Designing a nanobody against MraZ

The starting design is a nanobody that rests its CDR2 and CDR3 loops on a patch of helices and loops near the C-terminus of MraZ, a transcriptional regulator from Alphaproteobacteria. All structures and binding changes here come from computer prediction, and none is measured.

Target sequence: MSDYFISCALNAIDGKNRLSIPADYRQVIFARTATKDLRLAPSRNATCLVGFDRDRPDQLMADHRARFASENSRERDRDATQIFSGMVPLTIDDAGRVVLPPVLKRLRKIEGHAFFIGLGDYFEIWDPWVYLATDDADEVALETLREELLARKLPIDGPPA

Starting nanobody: QVQLVESGGGLVQTGDSLRLSCAASGRTDVIAGMGWFRQAPGKERELVAAIKLVNSKTYYADFAKGRFTISRDNAKNMLYLRMSSLKPEDTAVYYCAAIEGFKRPTDAERYDYWGQGTQVTVSS

Predicted complex (target, then binder):
Amino acid sequence: MSDYFISCALNAIDGKNRLSIPADYRQVIFARTATKDLRLAPSRNATCLVGFDRDRPDQLMADHRARFASENSRERDRDATQIFSGMVPLTIDDAGRVVLPPVLKRLRKIEGHAFFIGLGDYFEIWDPWVYLATDDADEVALETLREELLARKLPIDGPPA
Amino acid sequence: QVQLVESGGGLVQTGDSLRLSCAASGRTDVIAGMGWFRQAPGKERELVAAIKLVNSKTYYADFAKGRFTISRDNAKNMLYLRMSSLKPEDTAVYYCAAIEGFKRPTDAERYDYWGQGTQVTVSS
């Protein structure tokens, strides 16, 4: 049985900033923590959000300590800031949705749609058109997104007006 | 099915400017990129310029940089190539092409749709 975030999904964000978390992802979160709690943060590596269960910060802290063992330095504190300070706790509601904080949307240019990409231990949330414009985007995820946009009659040459 | 029709070719003199046009019709909603290629007699088809539609990022062959400009009229499904400071070595058949994928639009073999071409002849 896999307790990993896999596959991609495309969901609309409604007028109250509510976003459905994919059912598979909700199952992973619950399998790991027995809660509906998740964390979202701006990615350090790309123009997207990262998402994970409430227990993953323990591993992130362990990894941080391993990189900076026995040192108290400005570089250590800056690394921790980039990991933890922007992390927002959210709870998935009974309809399977979260309210996406407006600051996270603005920081990652997410407008009316969210493209989810599973990365095993965590997942990413992208604006679809930011993802399509990204140079090194994964070919399989790109094709999946293009097919989903076309099926919904959404444009692939830029965000809808 | 996407159809591409080029226009604007012809005979010009060294130093002249010329604007090529390409009208796209049919299933244009599947197009992710467009480009201009050229082929002189006895030579392989080569990139002139391409544009990735989602962000309007452009790509130019070295010979085209500073002299040629690719642009698109998003409302009319038109692709343009403005060519200035033309030289005899620019003489070729120019092709409009379109690609469905988000692969790099610089490789001719990745293009799914091609126009029939328009001749540009630059006299010395």

Residues are numbered sequentially along each chain, without an antibody numbering scheme, and every mutation is in the nanobody. In CDR2, Leu53 lies against the target's Asp157, Val54 against its Trp129, Leu132, Ala133 and Asp157, and Asn55 against its Ala133. The nanobody's Lys57 forms a salt bridge with the target's Asp135, and framework Arg72 forms one with Asp157. From CDR3, Phe102 reaches the target's Leu132, Arg146 and Ile156.

1. Q: Lys57 in CDR2 pairs with the target's Asp135, and Phe102 in CDR3 rests on its Leu132, Arg146 and Ile156. What happens on changing Lys57 to Gly and Phe102 to Trp?
A: Predicted affinity decreases sharply, and the nanobody can no longer be placed reliably. Glycine cannot make the salt bridge, and tryptophan may be too bulky for this site, but either mutation could be responsible. The starting design stays.

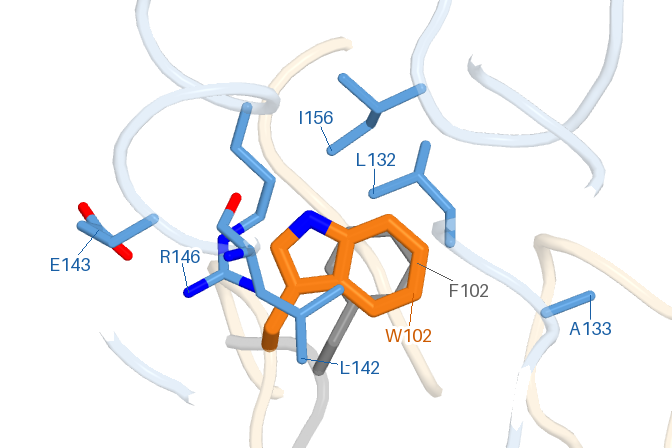
Phe102 to Trp, laid onto the earlier design's pose, with the old side chain gray, the new one orange, and target residues including Leu132, Arg146 and Ile156 blue. Throughout, dashed lines are the polar contacts of just the one model drawn; the text goes by what most predictions agree on, which may be fewer bonds.

2. Q: Ala32 in CDR1 only grazes the target's Ile156, and Glu100 in CDR3 only grazes its Arg146. How does a design with Ala32 to Pro and Glu100 to Leu compare?
A: Computed binding goes up, and both mutations are kept. Pro32 settles against Ile156, while the backbones of Leu100 and Val30 hydrogen-bond to Arg146. The nanobody's Phe102 also reaches the target's Glu143, and Lys103 gains a salt bridge with Glu139. The spread of new contacts suggests that the loops seat more closely, though neither mutation can be credited alone.

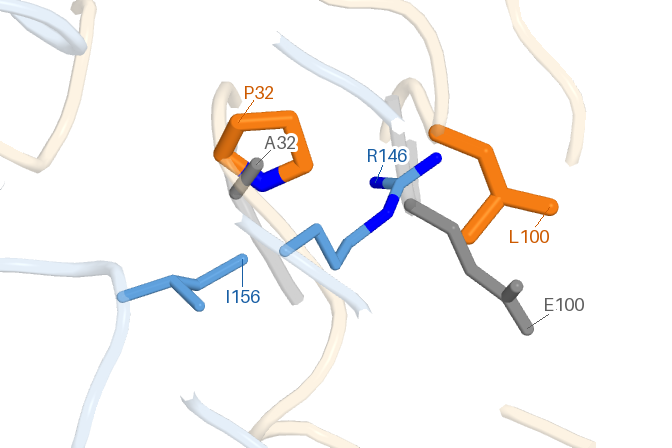
Glu100 to Leu and Ala32 to Pro, with the target's Arg146 and Ile156.

3. Q: Leu53 in CDR2 lies against the target's Asp157. What is the effect of Leu53 to Lys?
A: It is predicted to be strongly deleterious, leaving no dependable model of the complex, and is dropped. Although lysine could in principle pair with aspartate, Asp157 already has a partner in the nanobody's Arg72. Position 53 probably serves better as a nonpolar surface than as another positive charge.

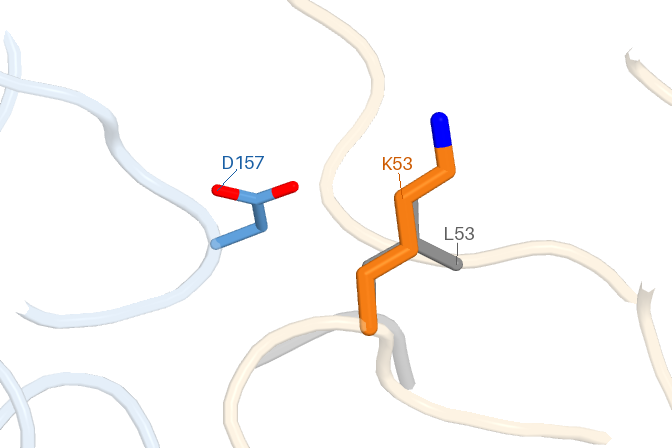
Leu53 to Lys, with the target's Asp157.

4. Q: Val30 in CDR1 touches the target's Leu150 and hydrogen-bonds through its backbone to Arg146. What does Val30 to Ile do?
A: Predicted affinity increases, making this the best design so far. Ile30 keeps the backbone bond but loses the packing with Leu150, and the salt bridge from the nanobody's Lys103 to Glu139 disappears. Isoleucine is a slightly larger branched side chain, but the contacts do not explain the gain.

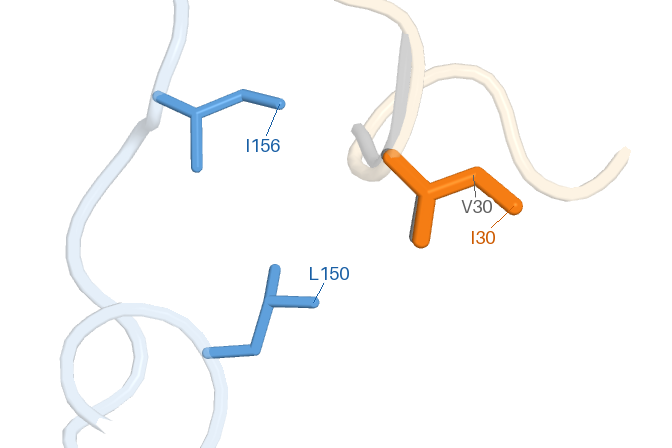
Val30 to Ile, with the target's Leu150 and Ile156.

5. Q: Val54 in CDR2 nestles among the target's Trp129, Leu132, Ala133 and Asp157, while Phe102 now covers its Leu132, Leu142, Glu143 and Arg146. What follows from Val54 to Met and Phe102 to Thr?
A: Computed binding goes down steeply, with no trustworthy placement, so neither is kept. Methionine may be too long for the space valine fills, and threonine gives up a broad aromatic face. Phe102 has now been replaced by both a larger and a smaller residue, but never alone, so its role remains uncertain.

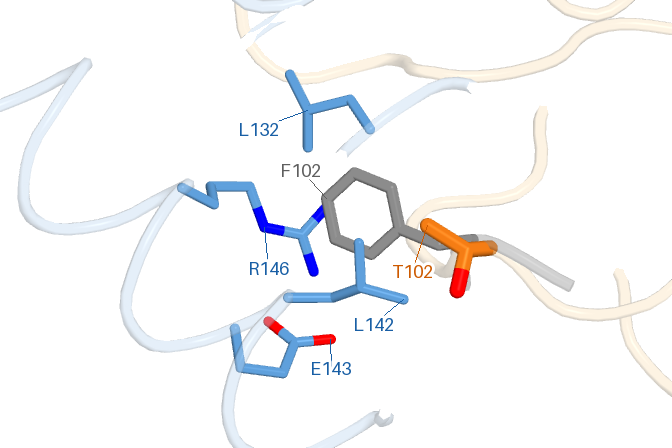
Phe102 to Thr, laid onto the earlier design's pose, with the target's Leu132, Leu142, Glu143 and Arg146.

6. Q: Leu53 touches the target's Asp157, and Gly101 in CDR3 has no consistent contact. How do Leu53 to Phe and Gly101 to Leu fare?
A: The pair is predicted to be beneficial and is carried forward. Phe53 stays against Asp157, and Leu101 lies along the target's helix at Glu139, Leu142 and Glu143, while Phe102 withdraws from Leu132, Leu142 and Glu143. In CDR2, Lys52 gains hydrogen bonds to the backbone of Leu132 and Ala133, and Tyr59 gains one to Asp135. Leucine plausibly suits the nonpolar surface formed by Leu142 and the glutamates' carbon stems, though Phe53 may share the credit.

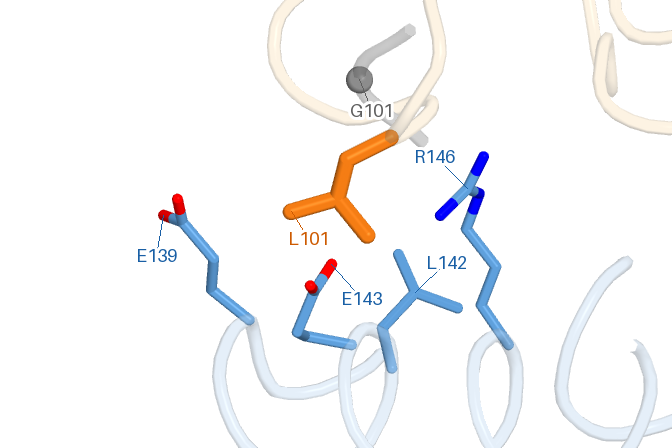
Gly101 to Leu, with the target's Glu139, Leu142, Glu143 and Arg146.

7. Q: Asp29 in CDR1 brushes the target's Leu150 and Ile156, and Leu100 leans on its Arg146 while holding a backbone hydrogen bond to it. What comes of Asp29 to Glu and Leu100 to Lys?
A: Predicted affinity increases, and both join the best design so far. Glu29 remains at the fringe. Lys100 preserves the packing and the backbone bond, despite bringing a positive charge close to Arg146. Its long carbon chain may stand in for leucine, and the acidic patch as a whole may welcome the charge, but the contacts show no clear cause for the gain.

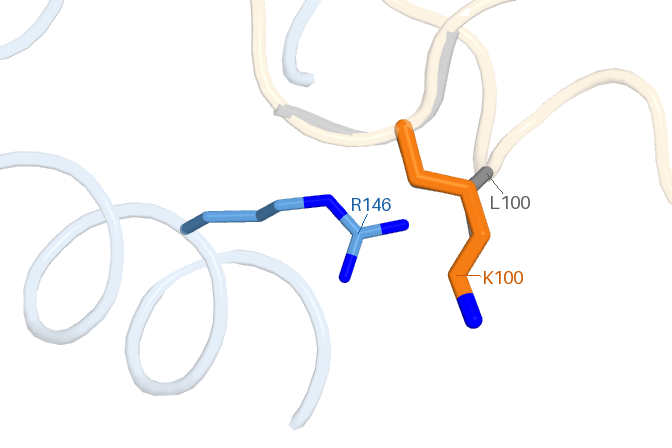
Leu100 to Lys, with the target's Arg146.

8. Q: Pro32 sits against the target's Ile156, and Arg104 in CDR3 forms a salt bridge with its Glu139. What is the result of Pro32 to Ala and Arg104 to Asn?
A: Computed binding goes up, and both are retained. Ala32, the original residue, makes only glancing contact with Ile156, and Asn104 has no lasting partner. These losses do not account for the improvement. They do suggest that the proline is dispensable by this stage, as is Arg104, perhaps because the nanobody's Arg110 also pairs with Glu139.

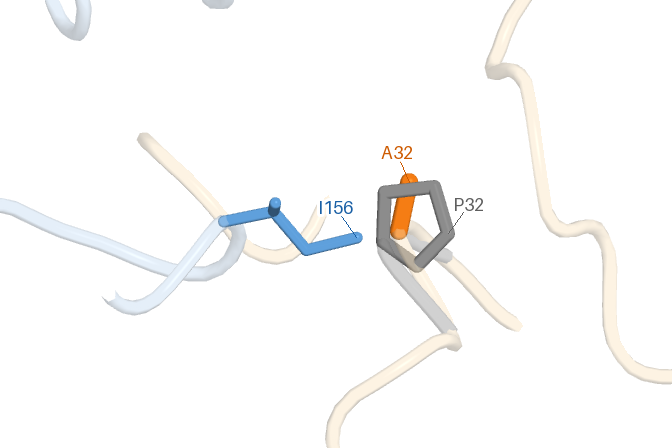
Pro32 to Ala, with the target's Ile156.

9. Q: Asn55 in CDR2 rests on the target's Ala133, and Lys57 both lies against Asp135 and forms a salt bridge with it. What about Asn55 to Ser and Lys57 to Arg?
A: There is a large decrease in predicted affinity, and the design is set aside. The shorter Ser55 hardly reaches Ala133, while Arg57 keeps the salt bridge without the packing. Close fit along this stretch of the target seems to matter in addition to charge, though the two effects cannot be separated.

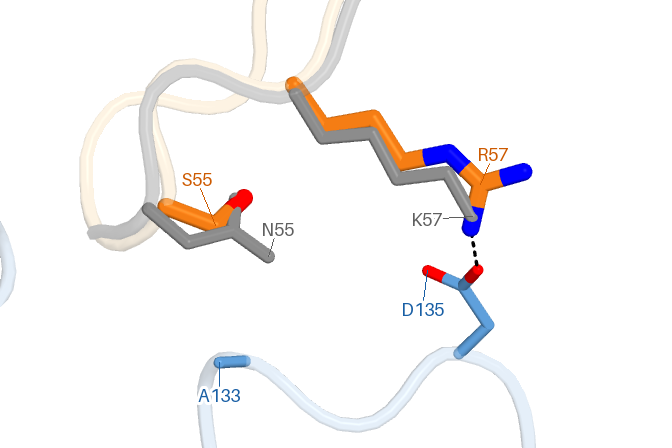
Lys57 to Arg and Asn55 to Ser, with the target's Ala133 and Asp135.

10. Q: Lys52 in CDR2 hydrogen-bonds to the backbone of the target's Leu132 and Ala133 and forms a salt bridge with Asp135. How does Lys52 to Tyr affect the design?
A: This mutation alone is predicted to be strongly deleterious, so lysine stays. Tyr52 touches Leu132 and bonds to its backbone, but the Ala133 bond and the salt bridge are gone. The nanobody's Tyr59 also loses Asp135, and Leu101 loses Glu143. Lysine's charged amine probably suits the exposed carbonyls at the end of this helix, and the adjacent aspartate, as a neutral ring cannot.

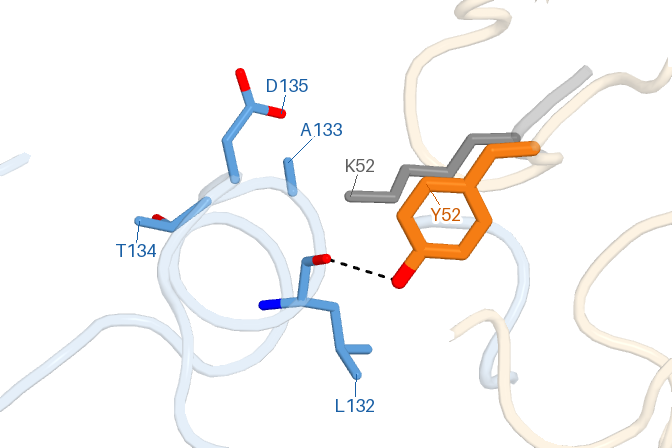
Lys52 to Tyr, with the target's Leu132, Ala133, Thr134 and Asp135.

11. Q: Lys52 engages the target's Leu132, Ala133 and Asp135, and Leu101 spans its Glu139, Leu142 and Glu143. What happens with Lys52 to Ile and Leu101 to Val?
A: Computed binding goes down markedly, and neither is adopted. Ile52 has no polar group on its side chain and merely skims Leu132 and Ala133. The shorter Val101 keeps Leu142 and Glu143 but misses Glu139. Given the previous design, losing Lys52 could be explanation enough, so the cost of valine is unclear.

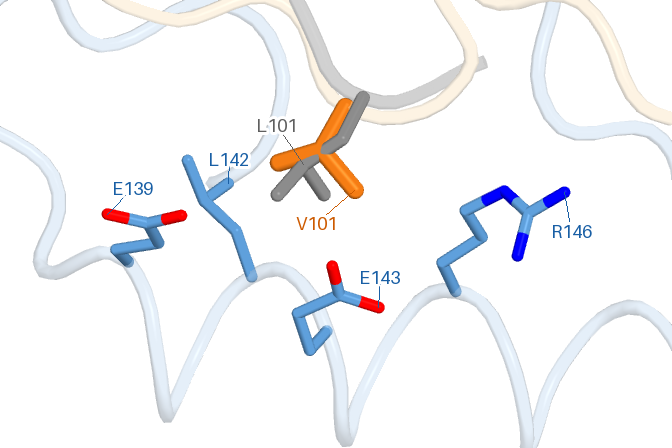
Leu101 to Val, with the target's Glu139, Leu142, Glu143 and Arg146.

12. Q: Lys103 in CDR3 hydrogen-bonds to the backbone of the target's Ala137. What does Lys103 to Tyr bring?
A: It is predicted to be neutral, and the best design so far keeps its lysine. Tyr103 gives up the hydrogen bond and lies against the target's Glu139 and Leu142, while Leu101 loses touch with Glu139. The gains and losses appear to roughly cancel.

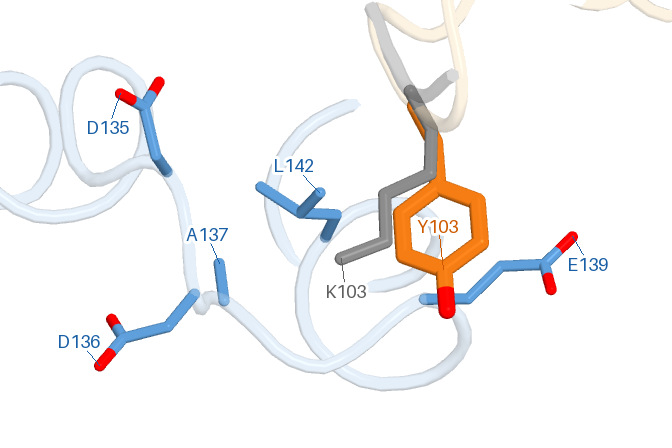
Lys103 to Tyr, with target residues including Ala137, Glu139 and Leu142.

13. Q: Lys100 lies against the like-charged Arg146 of the target and bonds to it through the backbone, while Leu101 covers Glu139, Leu142 and Glu143. How does a design with Lys100 to Glu and Leu101 to Ser perform?
A: Predicted affinity decreases greatly, and both are discarded. Glu100 keeps the backbone bond and gains a salt bridge with Arg146, but Ser101 only skirts Glu143 and Arg146. The nanobody's Phe102 returns to Leu132 and Leu142, and Asn55 bonds to the backbone of Ala133. Meanwhile Lys52 loses Ala133 and Asp135, and Tyr59 loses Asp135. The new charge pair apparently cannot offset the lost packing and the rearranged CDR2 contacts, although glutamate itself may also be costly.

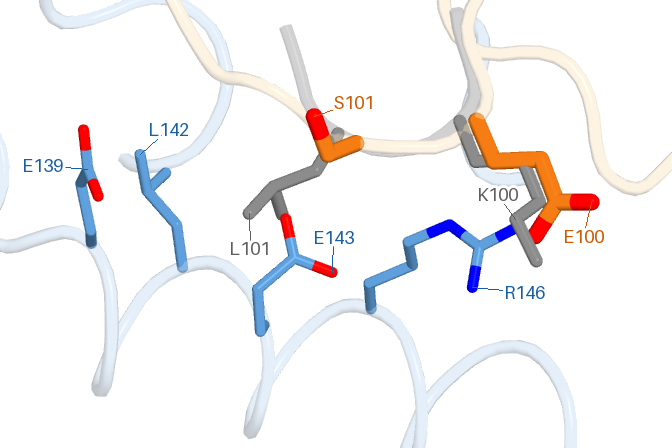
Leu101 to Ser and Lys100 to Glu, with the target's Glu139, Leu142, Glu143 and Arg146.

14. Q: Phe53 rests on the target's Asp157, and Leu101 on its Glu139, Leu142 and Glu143. What is the effect of Phe53 to Tyr and Leu101 to Ile?
A: Together they are predicted to be deleterious and are not kept. Tyr53 still meets Asp157, with no new bond from its hydroxyl. Ile101, like valine before it, misses Glu139. Branching next to the backbone may fit this helix less well than leucine's shape, though the tyrosine could also contribute.

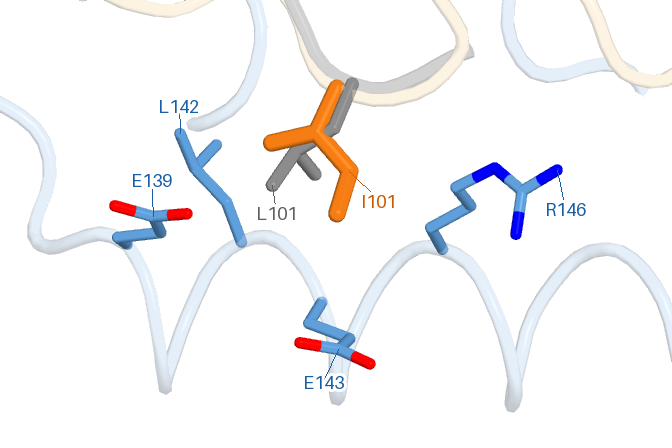
Leu101 to Ile, with the target's Glu139, Leu142, Glu143 and Arg146.

15. Q: Lys57 lies against the target's Asp135 and pairs with its charge, and Arg110 in CDR3 forms a salt bridge with Glu139. What follows from Lys57 to Arg and Arg110 to Ser?
A: Computed binding goes down, leaving the best design so far unchanged. Arg57 again keeps the salt bridge but not the packing, and Ser110 makes no persistent contact. With Arg104 already gone, removing Arg110 leaves Glu139 without a charged partner, which may matter. Arg57 appears in both this design and design 9, so it is also suspect.

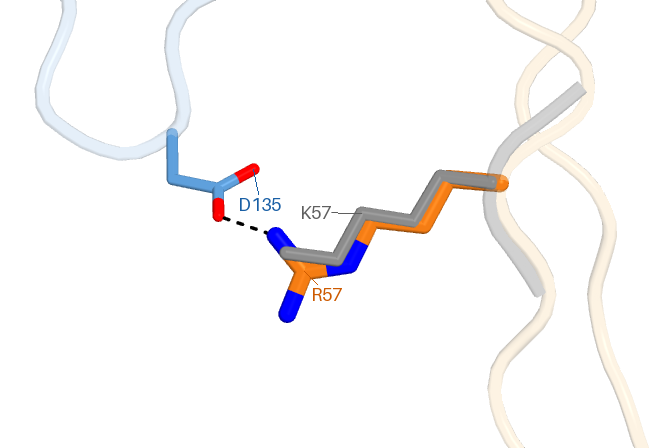
Lys57 to Arg, with the target's Asp135.

The best design overall is design 8, with a confidently modelled interface and much higher predicted affinity than the start. It carries Asp29 to Glu, Val30 to Ile, Leu53 to Phe, Glu100 to Lys, Gly101 to Leu and Arg104 to Asn.

Final nanobody: QVQLVESGGGLVQTGDSLRLSCAASGRTEIIAGMGWFRQAPGKERELVAAIKFVNSKTYYADFAKGRFTISRDNAKNMLYLRMSSLKPEDTAVYYCAAIKLFKNPTDAERYDYWGQGTQVTVSS

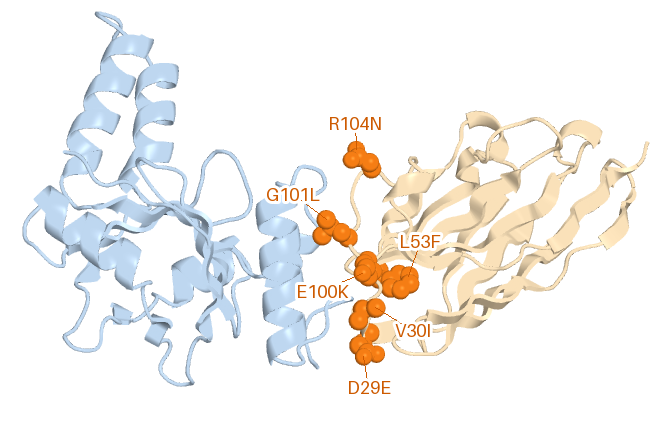
The whole final complex, with the target pale blue, the nanobody pale orange, and the side chains that differ from the start as orange spheres.

The predictions favor a binder that meets this target's acidic residues with well-placed positive charges and covers the nonpolar surface between them. The clearest preference is for Lys52, which engages the target's Asp135 and the backbone of Leu132 and Ala133, supported at Asp135 by Lys57 and Tyr59. The nanobody's Arg72 pairs with the target's Asp157, and Arg110 with Glu139. For packing, the favored residues are a nonpolar Phe53 against Asp157, a compact Val54 beside Trp129 and Leu132, Asn55 against Ala133, and Leu101 along Glu139, Leu142 and Glu143. Ile30 and Lys100 hold the target's Arg146 through their backbones, while position 103 accepts either lysine or tyrosine.

The predictions argue most directly against replacing Lys52 or putting lysine at position 53. With less certainty, since these mutations came in pairs, they also disfavor smaller or β-branched substitutes for Leu101, a return to glutamate at 100, tyrosine at 53, and changes to Val54, Asn55, Lys57, Phe102 or Arg110.